Designing a minibinder against nucleoid-associated protein HY679_04980

The target, nucleoid-associated protein HY679_04980 from Chloroflexota, had this sequence: MARGRGPRMPGNPGGGGGNLMAKLAKAQEEMAKTQEALAHERVQVSAGGGAVTVVISGAQRVQSVTVSPELLASGDAEMVGDILVAAINEAIEKSQILAAERLQAVTGGLGLPGM

The starting design was a 68-residue minibinder: SNFNLFVFLFFVKIVIKIAREELEKEVKKRLKEDGEDSDEEIEELPKEDYEAFLYRIKRMYKRLKRNQ

Co-folded model of the target and the binder:
């Protein structure tokens, strides 16, 4: 029979929550799941009255940047750059807030309020 | 990336919290078994338990880094 537990030896899978090793294994599992889920979550941010739209993941990976044809036709490269900076910085901030919220929820699921 | 470090540091906080709560539970249990629910003193946790805890954190960190 294969030993399917890997290098760790968590407590009984059906055991109570008093086992330190079982609690640590659960925490590792929940953190890995949350980190993976964040990579697939999306946040959309717009700036310049909708002229620029940025989509960013919960893991702070920019997915797309869309610039309106009207803004491109303006011929004002400095304004385009300013709007891009504003949109990207806001996207990063909202991605950080989302990740913090998801990670904090892990502590609730593990019975660790107040973290 | 800064994101991976942030996630790792958050995990370390969770591990420390779990270990502290387990150790506090064991201390209270031993004080109660002595027949004194004593305020005598809450001593620092035994050094051996702390070292075992640190070894577990090290192993978990290596696994997390390898799986990333």
């Amino acid at each position: 029979m294969a030993r399917g537990r890997g290098p760790r030896m968590p407590g009984n899978p059906g055991g109570g929550g008093g086992n330190l090793m079982a609690k640590l294994a659960k925490a590792q599992e929940e953190m890995a799941k949350t980190q993976e889920a964040l990579a697939h979550e999306r946040v959309q941010v717009s700036a310049g009255g909708g002229a620029v739209t940025v989509v960013i993941s919960g893991a702070q990976r920019v997915q797309s940047v869309t610039v309106s044809p009207e803004l491109l036709a303006s011929g004002d490269a400095e304004m385009v750059g300013d709007i891009l900076v504003a949109a990207i910085n806001e996207a990063i901030e909202k991605s950080q807030i989302l990740a913090a919220e998801r990670l904090q929820a892990v502590t609730g699921g593990l019975g660790l309020p107040g973290m | 990336s800064n994101f991976n470090l942030f996630v790792f540091l958050f995990f370390v906080k969770i591990v420390i919290k779990i270990a502290r709560e387990e150790l506090e539970k064991e201390v209270k249990k031993r004080l109660k078994e002595d027949g004194e629910d004593s305020d005598e003193e809450i001593e620092e946790l035994p050094k051996e338990d702390y070292e075992a805890f640190l070894y577990r954190i090290k192993r978990m960190y290596k696994r997390l880094k390898r799986n990333q």

The site was a largely helical, nonpolar surface of the target, running from L20 to L38 and taking in A59, L103, T107, L110, L112 and M115. The binder began by laying its first helix along it, from F3 to E22. Nothing here was measured in an experiment: all structures and effects on binding are computational predictions. Each design was made from the best one so far, called the working design, and compared with it. Changes always refer to binder residues.

Design 1. F10E replaced a phenylalanine on the first helix that rested against the target's M31, L103 and T107. The change was predicted to be harmful and was dropped. The model could not place the variant with confidence, so no new contacts could be read. Glutamate probably suited this greasy patch poorly, since burying a carboxylate costs it its water and these residues offer no opposite charge.

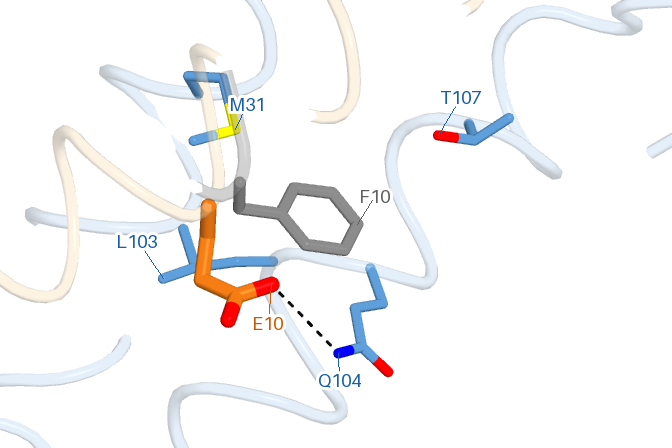
F10E beside target M31, L103, Q104 and T107, with the old side chain gray, the new one orange and target residues blue, as in all the close-ups. These views use one predicted model apiece and draw its polar contacts as dashes; some don't hold up in repeat predictions, and the text doesn't count them.

Design 2. V7Y put a large aromatic ring in place of a first-helix valine that lay against the target's Q35. By the model, this design was less likely to bind, and the valine stayed. No reliable arrangement of the complex emerged. One reading is that the space beside Q35 accommodated a compact nonpolar group better than a longer side chain with a polar tip.

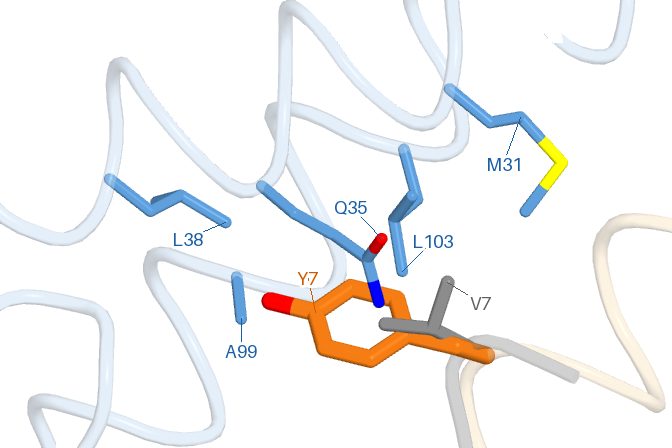
V7Y among target M31, Q35, L38, A99 and L103.

Design 3. A52E added a charge on the second helix, where the alanine had no consistent contact with the target. It was predicted to be harmless but brought no gain, so it was not kept. The glutamate found no lasting partner either. At this stage the position apparently lay too far from the target to matter.

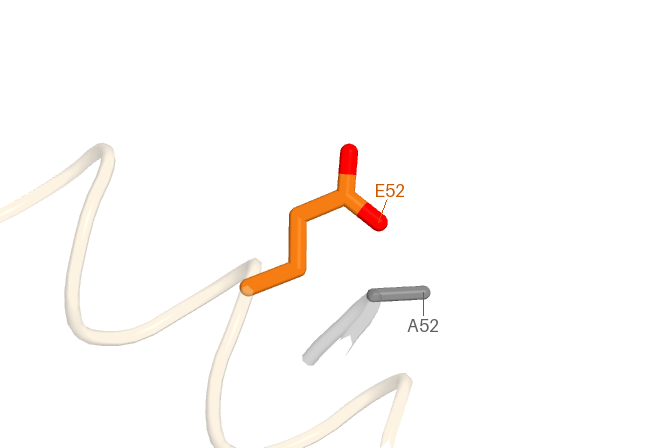
A52E, with the old binder laid onto the new pose and no target residue near enough to draw.

Design 4. I14L exchanged an isoleucine for its isomer in the middle of the first helix, where it touched the target's M31, T107, L110 and M115. The design was about as likely to bind as before, by the model, and the isoleucine was retained. Leucine kept M31 and L110 and reached A27 and L112 in place of T107 and M115, while binder I18 lost touch with target K23. This patch seemed able to accept either shape of aliphatic side chain.

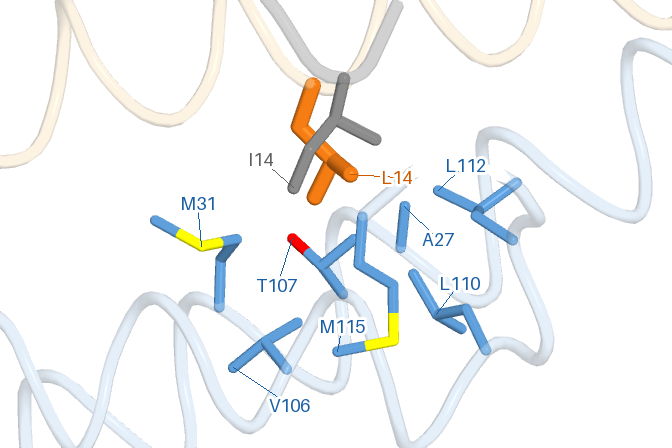
I14L surrounded by target A27, M31, V106, T107, L110, L112 and M115.

Design 5. E21V removed a first-helix glutamate that only grazed the target's L112. The prediction was that this was harmful, and it was set aside. The variant's position on the target was uncertain, and so faint an original contact does not explain the loss. Valine favors helices less than glutamate does, which may have contributed.

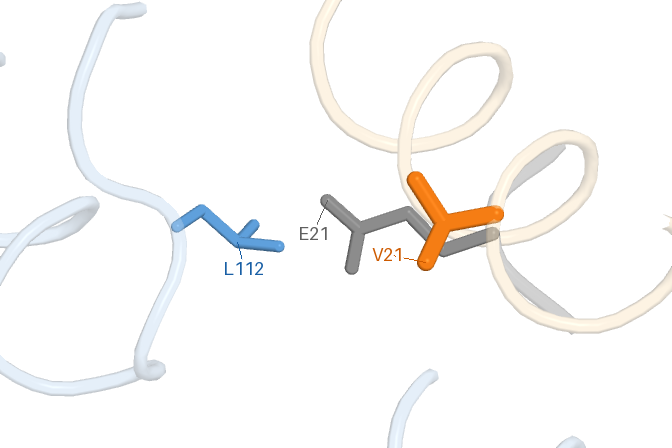
E21V near target L112, with the variant laid onto the earlier design's pose.

Design 6. I18E introduced a charge where the first helix met the target's K23, L24 and L112. The model made this design less likely to bind, so it went no further. It yielded no dependable picture of the complex. Although a nearby lysine might have paired with glutamate, the isoleucine's other neighbors were leucines, and losing nonpolar contact with them probably mattered more.

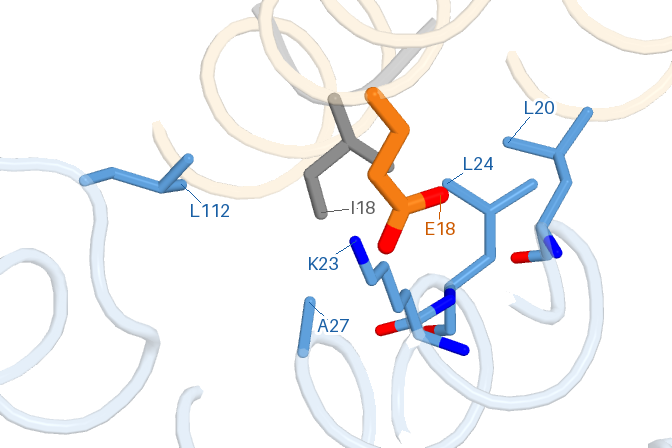
I18E near target L20, K23, L24, A27 and L112, with the variant laid onto the earlier design's pose.

Design 7. V7Q/R63H altered both helices: the valine lay against the target's Q35, and the arginine just brushed its Q28. Together the changes were predicted to be harmful, and neither was kept. The model did not settle on a binding mode. Glutamine, like tyrosine in design 2, is longer and more polar than valine, which suggests a shared problem, but the histidine's part could not be separated.

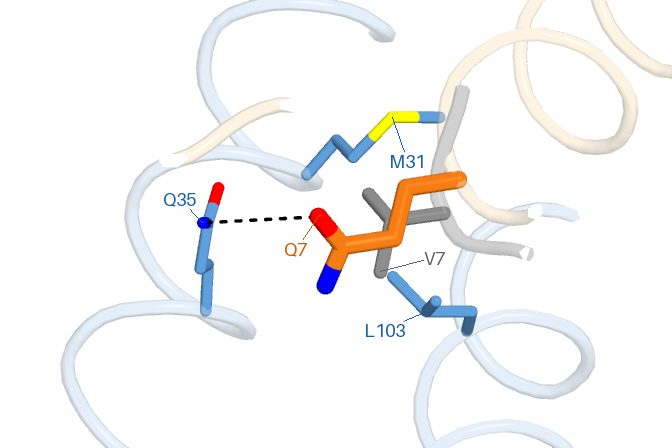
The V7Q change beside target M31, Q35 and L103.

Design 8. F11I took away a first-helix ring that covered the target's A27, Q28 and M31. Binding became less likely, by the model, and the phenylalanine remained. The variant could not be positioned reliably. Isoleucine is also hydrophobic, so the likely issue was size and shape: a broad, flat ring can span a stretch of helix that a smaller branched group cannot.

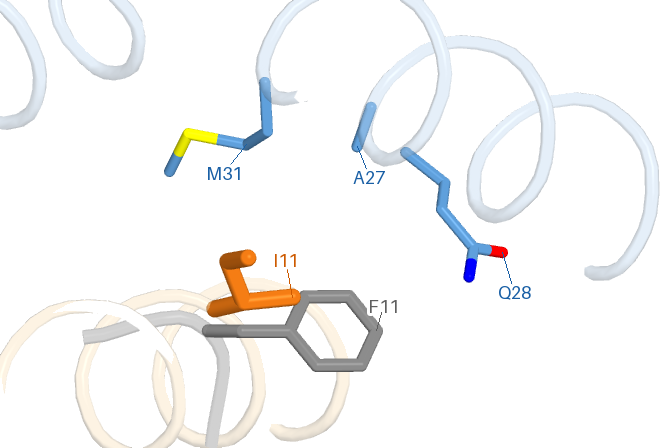
F11I facing target A27, Q28 and M31.

Design 9. F3L shrank the residue near the start of the first helix that leaned on the target's L38 and A59. This was predicted to be harmful and was discarded. There was no trustworthy pose from which to read the leucine's contacts. As at position 11, an aliphatic residue seemed a poor substitute for the ring, perhaps because it filled less of the space.

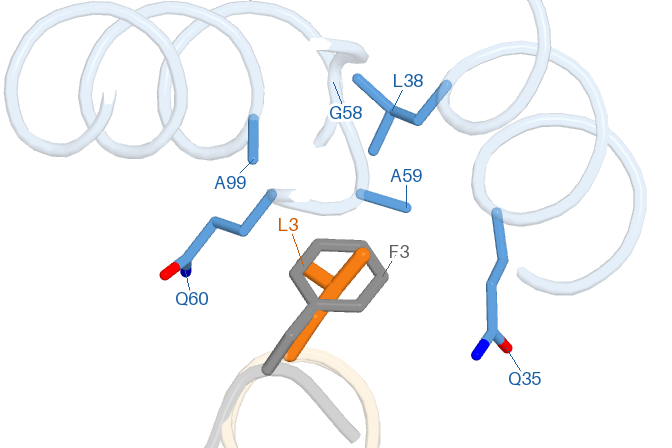
F3L among target Q35, L38, G58, A59, Q60 and A99.

Design 10. I18T placed a small hydroxyl-bearing residue where isoleucine touched the target's K23, L24 and L112. The design was far less likely to bind, by the model, and was rejected. Its placement on the target was unresolved. Threonine keeps isoleucine's branching but gives up nonpolar bulk. Taken with I18E, this suggested that the position needed a substantial hydrophobic group between the target's leucines.

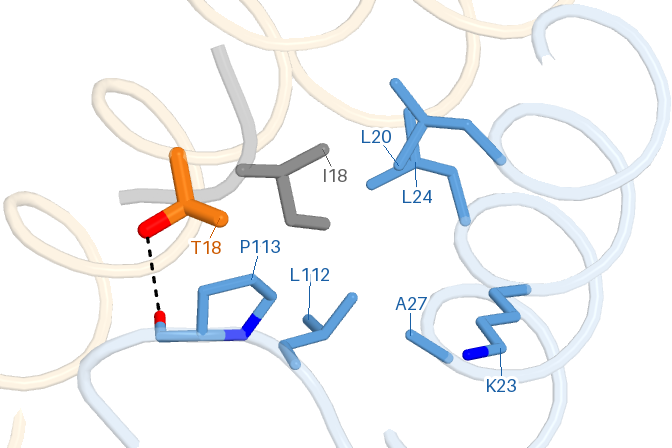
I18T among target L20, K23, L24, A27, L112 and P113.

Design 11. D49Y replaced a second-helix aspartate that had no regular partner on the target. The change was predicted to be helpful, and this became the working design. The tyrosine lay against target L20, and binder R56 gained contact with target A25. The ring probably supplied a nonpolar surface that aspartate could not, bringing the second helix further into the interface.

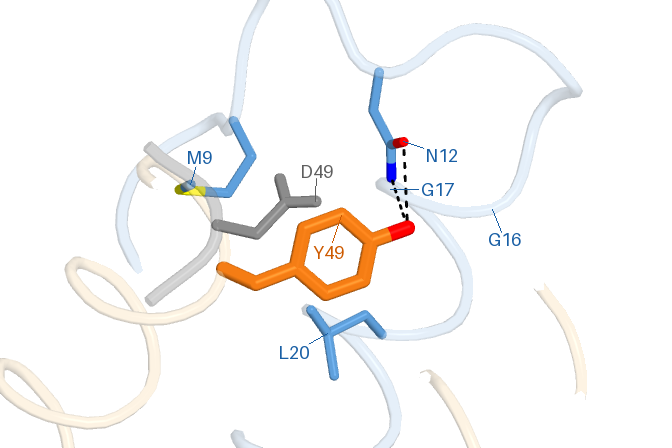
D49Y near target M9, N12, G16, G17 and L20, with the old binder laid onto the new pose.

Design 12. N4L/N67Q changed both ends of the binder. N4, on the first helix, had made a hydrogen bond to the target's Q35, whereas N67, on the second, had no persistent contact. With both changes the design was more likely to bind, by the model, and both were carried forward. L4 now rested against Q35, Q67 hydrogen-bonded to it, and binder L64 also came into contact with it. Enclosing the glutamine while still giving its amide a partner may have helped, though neither change was tested alone.

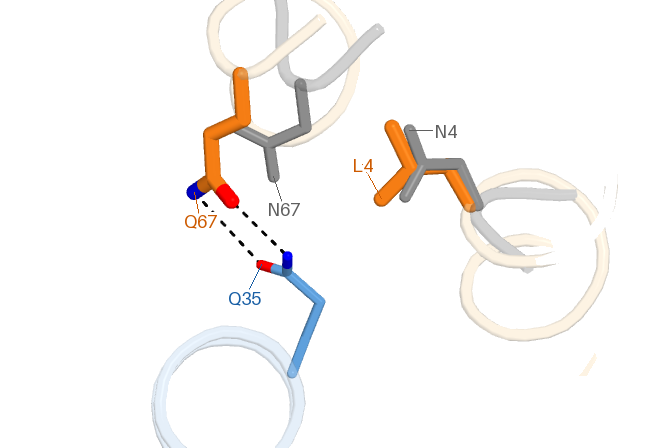
N4L/N67Q around target Q35.

Design 13. F10R put a long, positive side chain in place of the ring, which in the working design touched the target's M31, L103, Q104 and T107. It was predicted to be very harmful and was not adopted. No convincing complex was obtained. Since glutamate had also fared poorly here, the likely lesson was that this patch wanted a nonpolar ring and tolerated neither sign of charge.

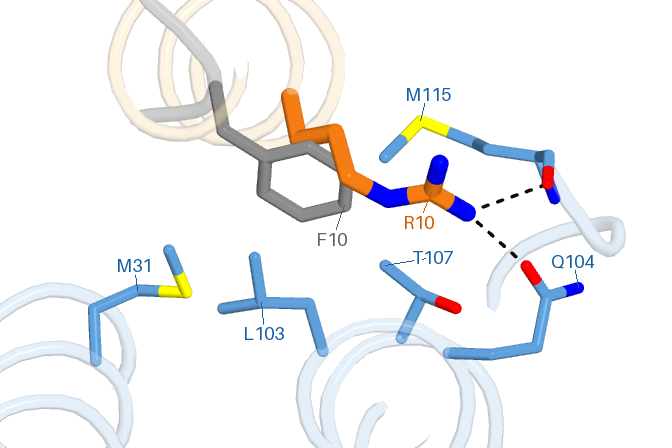
F10R beside target M31, L103, Q104, T107 and M115.

Design 14. E21N shortened and neutralized the glutamate, which lay at the fringe of the target's K23, G111 and L112. The model judged it harmful, so glutamate stayed. Asparagine kept only a glancing contact with L112. Elsewhere, binder E22 met target K23 and binder M60 met target Q28, but binder K17 lost target L112, and binder F53 lost target L20 and L24. Like valine, asparagine lacks the charge and is a poorer helix former, so the effect may have been indirect.

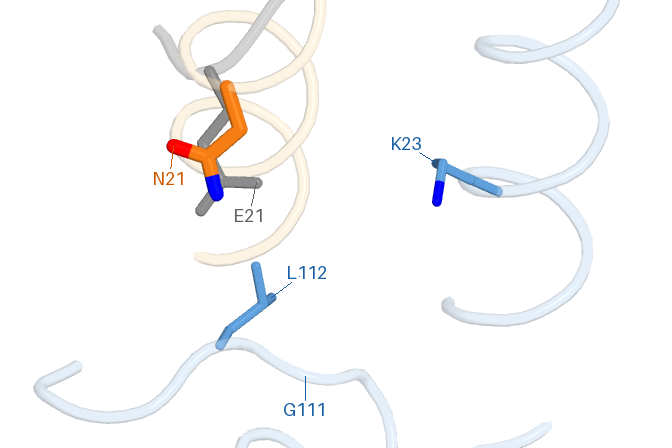
E21N near target K23, G111 and L112.

Design 15. R63Y replaced a second-helix arginine that by now formed a salt bridge with the target's E29 and touched its A32. The resulting design was more likely to bind, by the model, and became the working design. Tyrosine kept the A32 contact and hydrogen-bonded to target Q35, while binder Q67 lost its own bond to that residue. Binder E48 and Y55 also let go of target P10 and P7, respectively. A ring over the small alanine, with a hydroxyl reaching Q35, was plausibly worth more than the salt bridge.

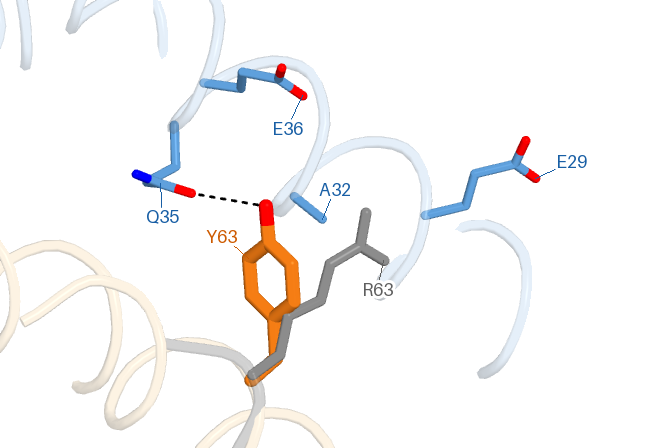
R63Y beside target E29, A32, Q35 and E36.

Design 16. E21D/R56D introduced an aspartate into each helix. E21 had skimmed the target's G111 and L112, while R56 had lain against its L24 and A25 and hydrogen-bonded to its Q28. The pair was predicted to be strongly harmful and was dropped. The binder shifted, leaving D21 without a stable contact and D56 only lightly touching target M21 and L24. Binder V15 gained target L24, but binder V7, K13 and Y49 lost target Q35, M115 and L20, respectively. A short carboxylate probably covered L24 poorly, but other substitutions at 21 had been unfavorable on their own, so either change could have contributed.

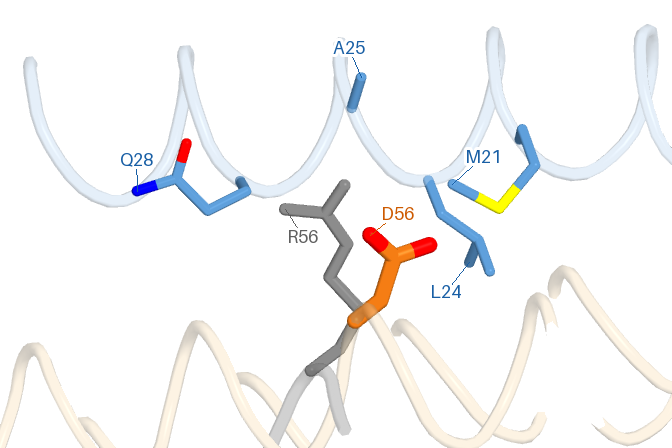
The R56D change near target M21, L24, A25 and Q28.

Design 17. V7E/F10Q made two first-helix positions polar: the valine against the target's Q35, and the phenylalanine against its M31, L103, Q104 and T107. By the model, this design was much less likely to bind, and the working design stood. The binder had no well-defined place on the target. The effect could not be divided between the changes, but it agreed with the earlier signs that both positions preferred nonpolar residues.

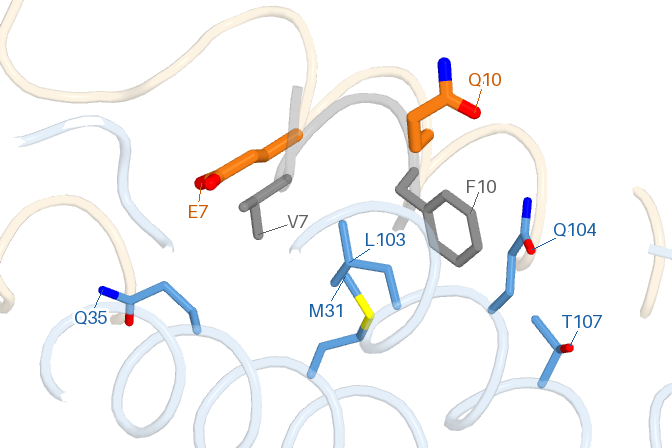
V7E/F10Q near target M31, Q35, L103, Q104 and T107, with the variant laid onto the earlier design's pose.

Design 18. R56I put a branched hydrocarbon in place of the second-helix arginine that touched the target's L24 and A25 and hydrogen-bonded to its Q28. The change was predicted to be helpful and was kept. Isoleucine sat against L24 and Q28 without the hydrogen bond. Binder V15, E22 and A52 gained target L24, K23 and L20, respectively, while binder K13, I14 and F53 lost target M115, L110 and L20. The spot probably favored nonpolar cover for L24 over a charged group, a reading also consistent with the design containing R56D.

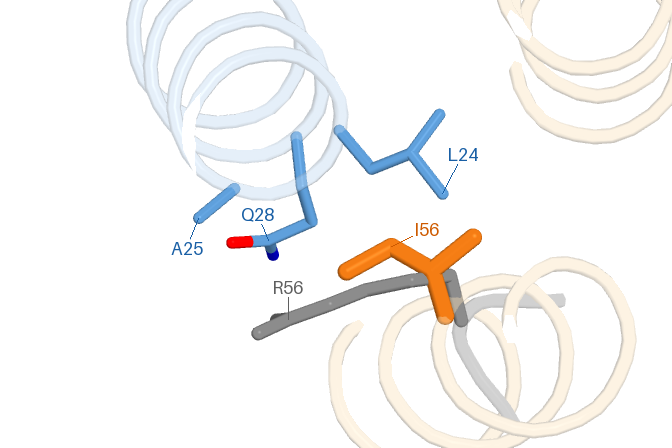
R56I facing target L24, A25 and Q28.

Design 18 was the best overall. It carried N4L/D49Y/R56I/R63Y/N67Q, had a confidently modelled interface, and was predicted to be far more likely to bind than the starting design.

Its sequence was: SNFLLFVFLFFVKIVIKIAREELEKEVKKRLKEDGEDSDEEIEELPKEYYEAFLYIIKRMYKYLKRQQ

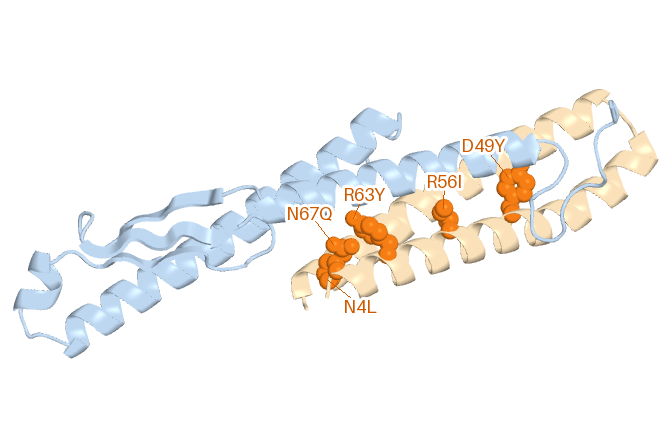
The whole final complex, with the target pale blue, the binder pale orange and the side chains that differ from the start as orange spheres.

The predictions favored a binder that covered this target's nonpolar surface with both helices. On the first, they favored aromatic rings at 3, 10 and 11, facing the target's L38 and A59, its M31 and L103, and its A27 and Q28, respectively. Position 7 did best with a compact valine beside target Q35, position 14 accepted isoleucine or leucine, and position 18 preferred hydrophobic bulk against target L24 and L112. On the second helix, they favored tyrosine at 49 against target L20, isoleucine at 56 against target L24 and Q28, and tyrosine at 63 over target A32, with a hydrogen bond to Q35. Leucine at 4 and glutamine at 67 were favored as a pair. The predictions argued against charged or polar residues at 10 and 18, longer polar ones at 7, aliphatic substitutes at 3 and 11, and replacing E21 despite its slight contact.